Designing a nanobody against a DUF459 domain-containing protein

The target, from unclassified Alphaproteobacteria: MLVRFAVFLWWVAVLPGSSLAQEVANRTTIVVFGDSQAAGLARGLQRILIEDQRYRVLNRTHAGAALVHAESEWLKPIQNFVANEKADFAVAMFGANDRLELKDPPGTNLRFRTDEWREAYAARIDQLLKPMIDAGLKVIWCGNPIARSGTYSADMSYINDIYAAEAAKFGAQFVPLWTAVADQEGHYAAFGKDRDGITQRMRADDGIHFTAPGYELIAEKVLELVPASPTNMP

The starting nanobody, numbered sequentially along the chain: QVQLVESGGGLVQPGGSLRLSCVDSRSLISIYISNWYRQAPGKERELVAALKRKGKTEYADSVKGRFTISRDNAKNTVYLQMRDLKPEDTAVYYCNLKLRPGAPDGPWGQGTQVTVSS

Predicted structure:
Amino acid sequence: MLVRFAVFLWWVAVLPGSSLAQEVANRTTIVVFGDSQAAGLARGLQRILIEDQRYRVLNRTHAGAALVHAESEWLKPIQNFVANEKADFAVAMFGANDRLELKDPPGTNLRFRTDEWREAYAARIDQLLKPMIDAGLKVIWCGNPIARSGTYSADMSYINDIYAAEAAKFGAQFVPLWTAVADQEGHYAAFGKDRDGITQRMRADDGIHFTAPGYELIAEKVLELVPASPTNMP
Amino acid sequence: QVQLVESGGGLVQPGGSLRLSCVDSRSLISIYISNWYRQAPGKERELVAALKRKGKTEYADSVKGRFTISRDNAKNTVYLQMRDLKPEDTAVYYCNLKLRPGAPDGPWGQGTQVTVSS
């Protein structure tokens, strides 16, 4: 017999060919870049979204990442990502390791918080933002949270002002985190209310990082900017 | 701006059933606590049902066992299944999404009218 109905079954098999790999590829993808703080944020995003299969979170963070370091540490991962992978949103969180001198390309040391340092640092933020924006990613740039050290916190506030300015230039969204994690008086607190209103430890013992509930507060702030569906975006 | 749209209300006889829907076109409902409130004429708005994180539910005593709150993340929709409806269930029903437990915050949508005739 020439062709039974085996040809007909192939069409049915093709229709269920929306494989798990294709369904994962069709999910709204959030990629996270940055340092150990960004890694905590990425895990917080994953925990919150664990039962929402419309979304996936890619962790492309590296502990100790800093924009004051060599380009190969902070720019290359993002360039490789946009060349080889797809995402809908990029979440960037840097700065925790950036209270340092910056070497410009000629090798000149620029002192932290000088005008020259600020200009060079802003240029590095722009180098990072441009390939993501050009790839069509919707960029969310997280500010640094308050820390236990007043001096460290003042330095993070200084850096956050640069992030806000450069994000605005590129149409990225800057997300201030200070008020989300400070107490009602705007101070550092190791204990605070979690997402369920339960008071518990929210900060790690180092006065910089967060516990898992603390990173979930940060992640929640980011997710307020992520729409329910790409088709519902203006 | 509030993008919540409540629907599914109507006129029903005592003992009847209705399913209310709440769709949000902007907010990702899976990160919120989902609530249903109701307000009868001349009364204060009261909490009817809450769907908390990790699937925990709470109900007002007056509706416990008759109403079920649920959520469909794929449709970004919150439901209130109402069974064994009584004249005292007559009210405008409002959906509300909150990041934190606590008293309701505005702004509110228009709501959906449920009328149980006796």

Every structure and binding outcome here was predicted by computer, not measured.

Trial 1. With L28K/R100N, predicted affinity fell far below that of the starting design. The binder's L28, in CDR1, had rested against target Y55, while R100, in CDR3, lay along target R195 and formed a salt bridge with E220. Asparagine cannot supply that charge pairing, but the variant had no reliable docked structure, so neither substitution could be singled out.

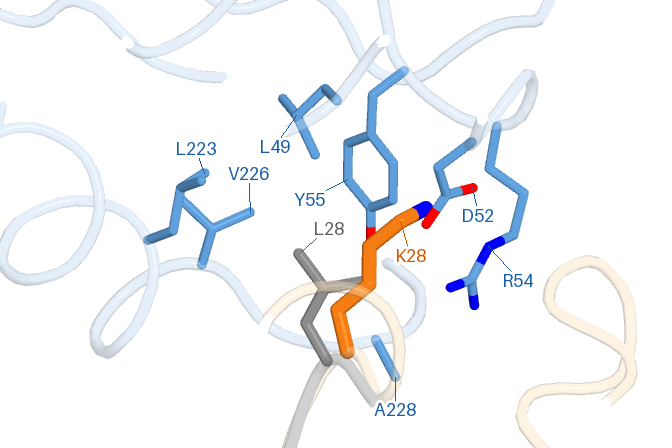
L28K overlaid on the earlier pose near target D52, R54 and Y55, with the old side chain gray, the new one orange and target residues blue. Each close-up shows one of several predicted models, with close polar atoms joined by dashes; the description keeps to bonds found in a majority of the models.

Trial 2. The I31F/K56R variant was predicted to associate far less readily than the current lead. Binder I31, in CDR1, had nestled against target I48, L223 and E224, with its backbone hydrogen-bonded to R195. Binder K56, in CDR2, had made no lasting contact. No convincing pose emerged, and crowding by the larger phenylalanine was one plausible cause.

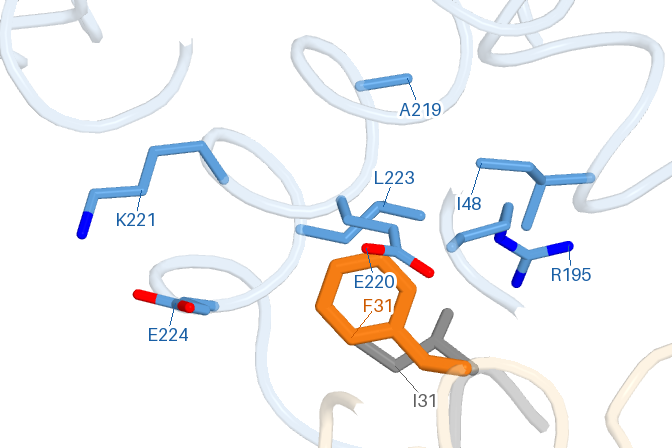
I31F among target I48, R195, L223 and E224.

Trial 3. It seemed that R26M/S30Y/R53E left predicted affinity much lower. In CDR1, R26 had shared a backbone hydrogen bond with target A228, and S30 had hydrogen-bonded to target D52. In CDR2, R53 had formed salt bridges with target D196 and E220. Glutamate might be repelled by those acids, though the complex was too uncertain to tell.

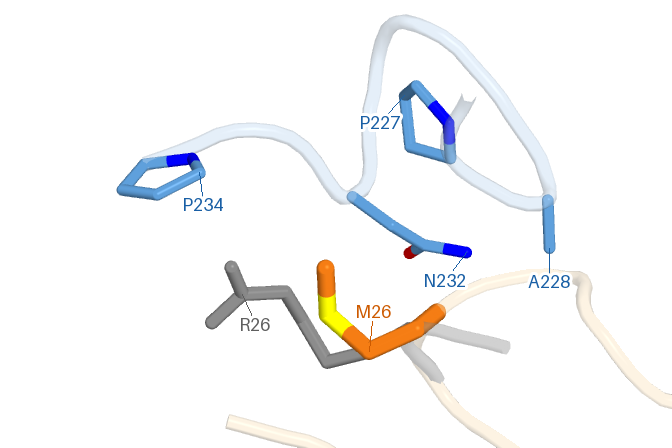
R26M overlaid on the earlier pose beside target P227 and A228.

Trial 4. With S30F/L99K/R100K, modelled affinity dropped steeply. Phenylalanine removed the small hydroxyl side chain that the binder had offered target D52. In CDR3, lysines replaced L99, which had leaned on target E220 and E224, and R100, the partner of E220. Lysines near glutamates look attractive on paper, yet the combination gave no dependable pose.

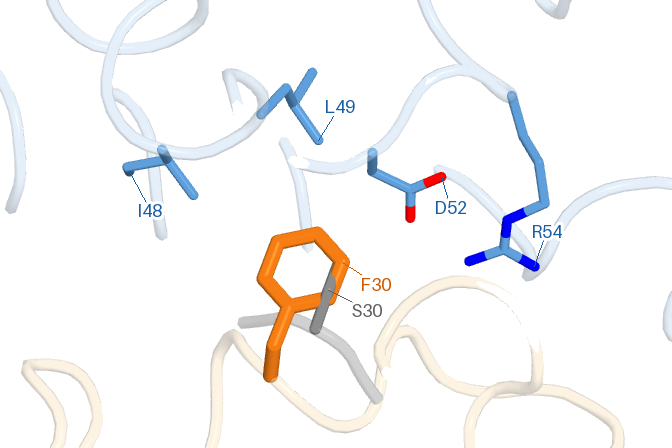
S30F near target I48, L49, D52 and R54.

Trial 5. The R26V/R53Q variant was expected to bind far less readily than the current lead. Valine could in principle have kept the backbone bond to target A228, whereas glutamine gave up the charge that binder R53 had shared with target D196 and E220. With no trustworthy placement of the binder, the cause stayed unresolved.

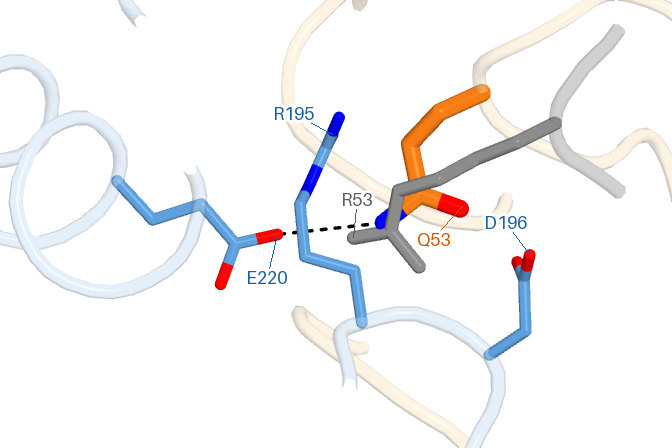
R53Q beside target R195, D196 and E220.

Trial 6. R26W/R53H appeared to leave predicted affinity higher, and this variant became the current lead. Binder W26 kept the backbone bond to target A228 and added packing against P227, a natural partner for an aromatic ring. H53 gave up both salt bridges but hydrogen-bonded to target R195 and lay against R195 and D196. Being mostly neutral, it may have eased the repulsion between two arginines. Binder P101, in CDR3, also reached target G197. The gain belonged to the two substitutions jointly.

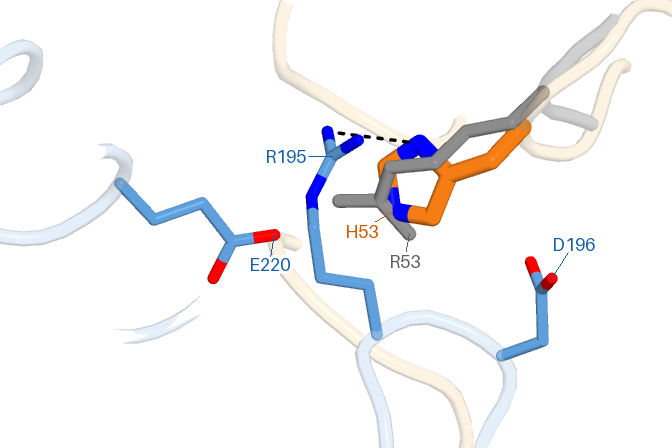
R53H beside target R195, D196 and E220.

Trial 7. With I31L/L99Y, computed affinity fell, and the binder docked differently. Binder L31 sat against target P176 and K221, away from I48 and L223. Y99 left target E220 and E224 for a patch including N160, D161 and F174, hydrogen-bonding to D161. These new contacts apparently did not make up for leaving the original site.

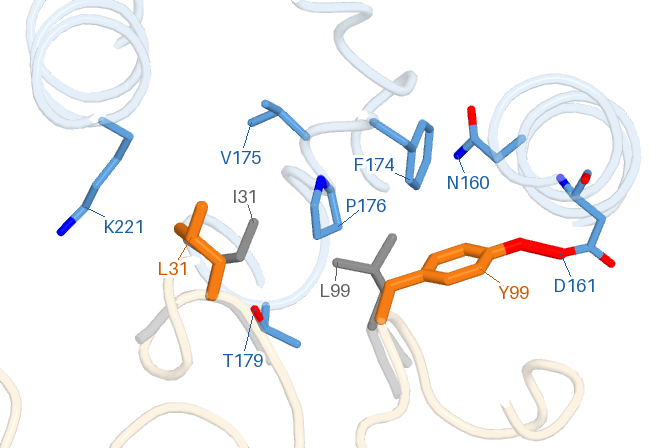
L99Y and I31L near target D161, F174, P176 and K221, with the old binder overlaid on the new pose.

Trial 8. The L28F/I31F/P101E variant was predicted to associate much less readily than the current lead, and it had no credible pose. Bulky rings replaced the binder's aliphatic contacts with target Y55, I48 and L223. Glutamate replaced a proline that had touched target D196 and G197, potentially putting two acids together. Either crowding or repulsion could have contributed.

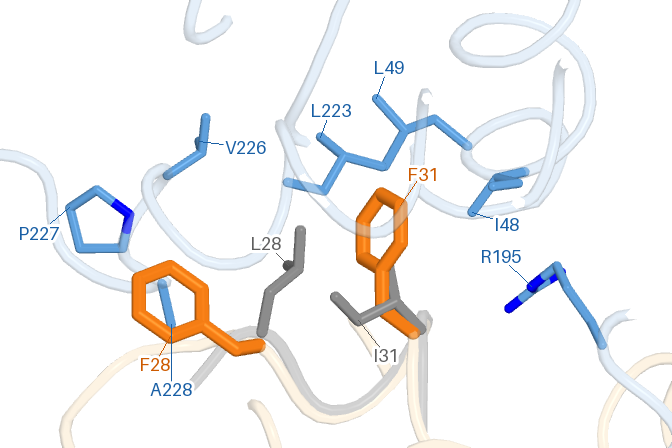
I31F and L28F overlaid on the earlier pose near target I48, L49 and L223.

Trial 9. It seemed that S27D/K54R left modelled affinity lower. Binder position 27, in CDR1, only grazed target A228 before and after. In CDR2, K54 had just brushed target D196, and its arginine replacement formed salt bridges with D196 and E216 while approaching the positive R195. That repulsion may have offset the new pairings. The binder's framework N76 also lost its packing against target R54.

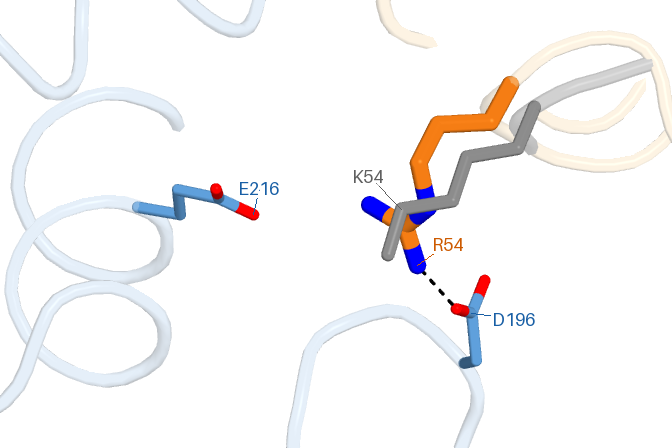
Binder K54R beside target D196 and E216.

Trial 10. With W26N/P101K, predicted affinity fell sharply. Asparagine took away the broad ring that had covered target P227, and lysine replaced the rigid proline next to target D196 and G197. Lost packing or a looser CDR3 might have been responsible, but no reliable structure was available to distinguish them.

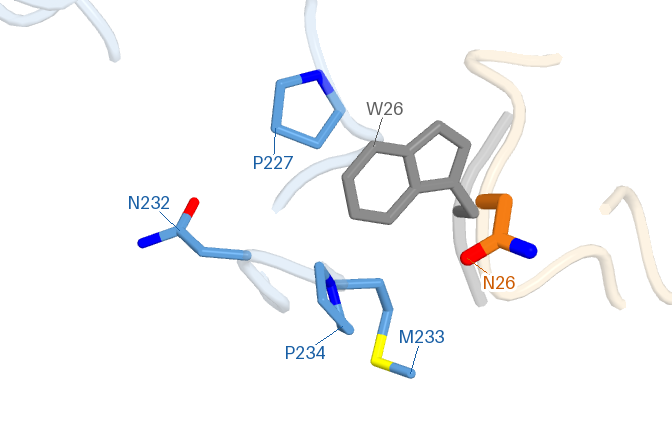
W26N near target P227, N232, M233 and P234.

Trial 11. The W26Y/L28F variant was expected to associate far less readily than the current lead. Both substitutions looked conservative, retaining an aromatic ring for target P227 and a hydrophobic partner for target Y55. Even so, the binder found no convincing pose, suggesting that shape mattered at one or both positions.

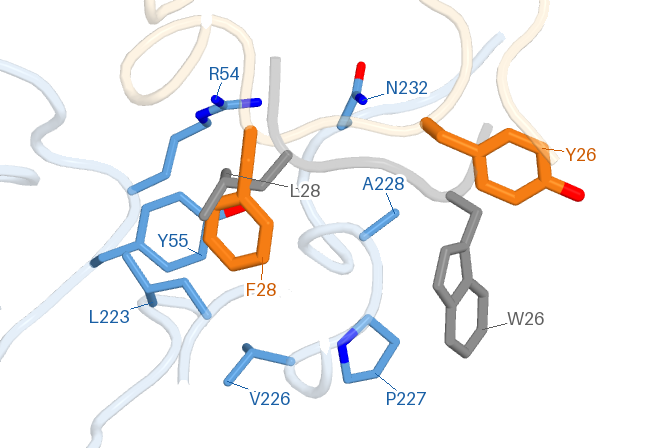
L28F and W26Y near target R54, Y55 and P227.

Trial 12. L28N/L99I appeared to leave predicted affinity higher, and the pair was carried forward. Binder N28 still lay against target Y55, but its amide added hydrogen bonds to target R54 and Y55 that leucine's side chain could not make. I99 preserved the packing on target E220 and E224. Elsewhere, binder I31 touched E224, K54 formed a salt bridge with D196, and R100 packed against E220. A better polar match at 28 was a reasonable inference, although neither substitution was tested alone.

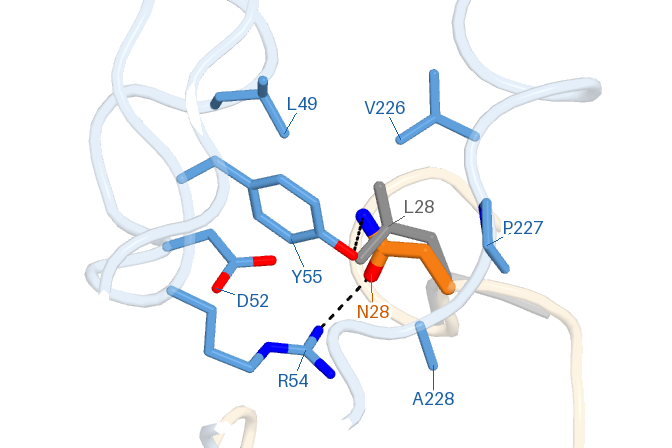
L28N beside target D52, R54 and Y55.

Trial 13. With H53K/I99R, computed affinity dropped a long way. Binder K53 formed a salt bridge with target E220, and R99 formed one with E224. However, K53 also put positive charge beside target R195. Binder S30 lost its packing on D52, and I31 lost both its contact with I48 and its backbone bond to R195. The new charge pairs seemed to come at the expense of CDR1's fit.

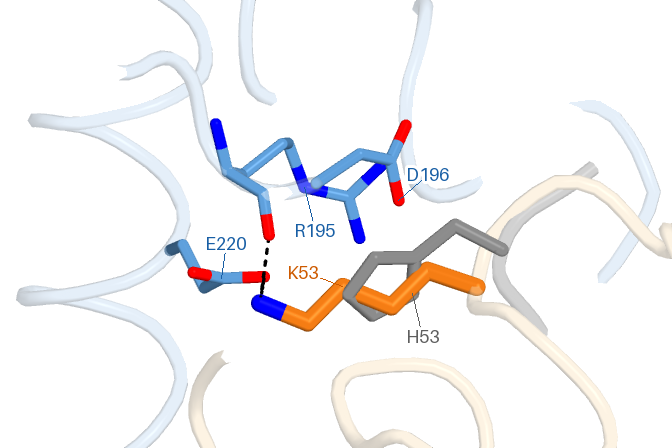
H53K beside target R195, D196 and E220.

Trial 14. The S27R/G55N/A103S variant was predicted to associate more readily than the current lead, and replaced it. In CDR2, binder N55 hydrogen-bonded to target E51, where glycine had made no steady contact. R27 only skimmed target A228, as serine had, and position 103 in CDR3 stayed clear of the interface. The new hydrogen bond was the most visible explanation, though it was not isolated.

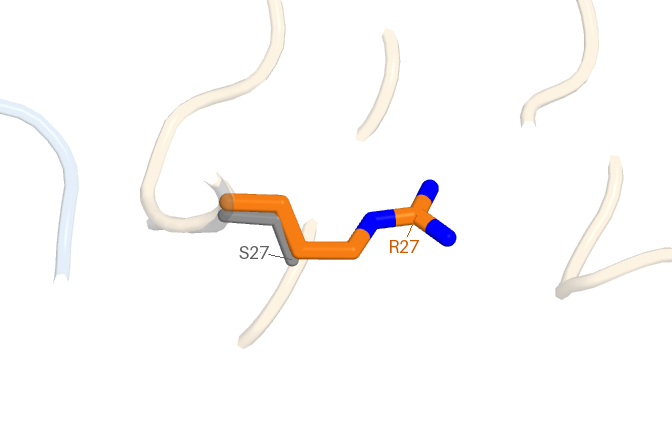
S27R, with no target residue near enough to be drawn.

Trial 15. It seemed that H53R/N55G/P101R left predicted affinity far lower. Binder R53 gained a salt bridge with target D196 but again set like charges together at R195. G55 lost the bond to target E51, and R101 made no lasting contact where proline had touched D196. Binder S30 and I31 lost the same contacts as in trial 13, hinting that a long, positive residue at 53 unsettled CDR1 in these designs.

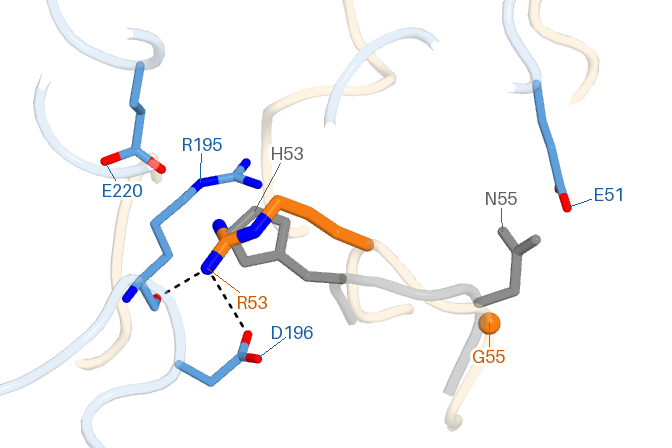
H53R and N55G near target E51, R195, D196 and E220.

The best design overall came from trial 14 and carried R26W/S27R/L28N/R53H/G55N/L99I/A103S. Its interface was modelled with confidence, and its predicted binding was far better than the starting design's.

Its sequence: QVQLVESGGGLVQPGGSLRLSCVDSWRNISIYISNWYRQAPGKERELVAALKHKNKTEYADSVKGRFTISRDNAKNTVYLQMRDLKPEDTAVYYCNLKIRPGSPDGPWGQGTQVTVSS

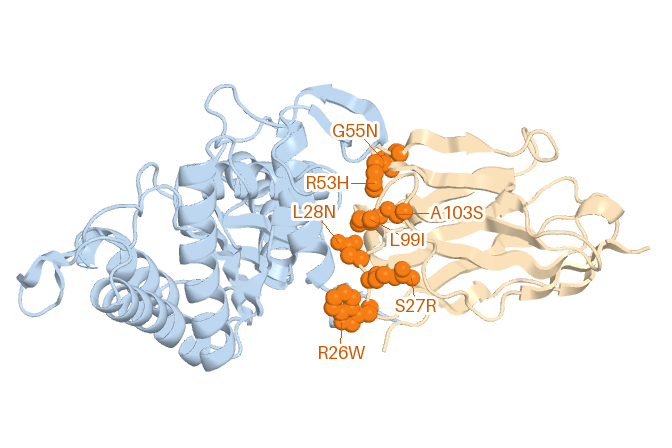
The final complex, with the target pale blue, the binder pale orange and side chains that differ from the start as orange spheres.

For this target, the predictions favored a closely fitted CDR1: tryptophan at binder position 26 against target P227, with a backbone bond to A228, and isoleucine at 31 against I48, L223 and E224. The target's polar stretch from E51 to Y55 was best met by small hydrogen-bonding side chains, namely binder N28, S30 and N55, supported by framework N73 and N76. Around target R195 and D196, the preferred binder residues were histidine at 53, lysine at 54 and proline at 101. The helix bearing target E220 and E224 suited an aliphatic residue at binder position 99 and a salt-bridging arginine at 100.

The predictions argued against aromatic rings at binder positions 28, 30, 31 and 99, replacing R100 or P101, and adding positive charge beside target R195, even when it brought a salt bridge. Because every trial combined substitutions, these preferences are better supported as a set than one by one.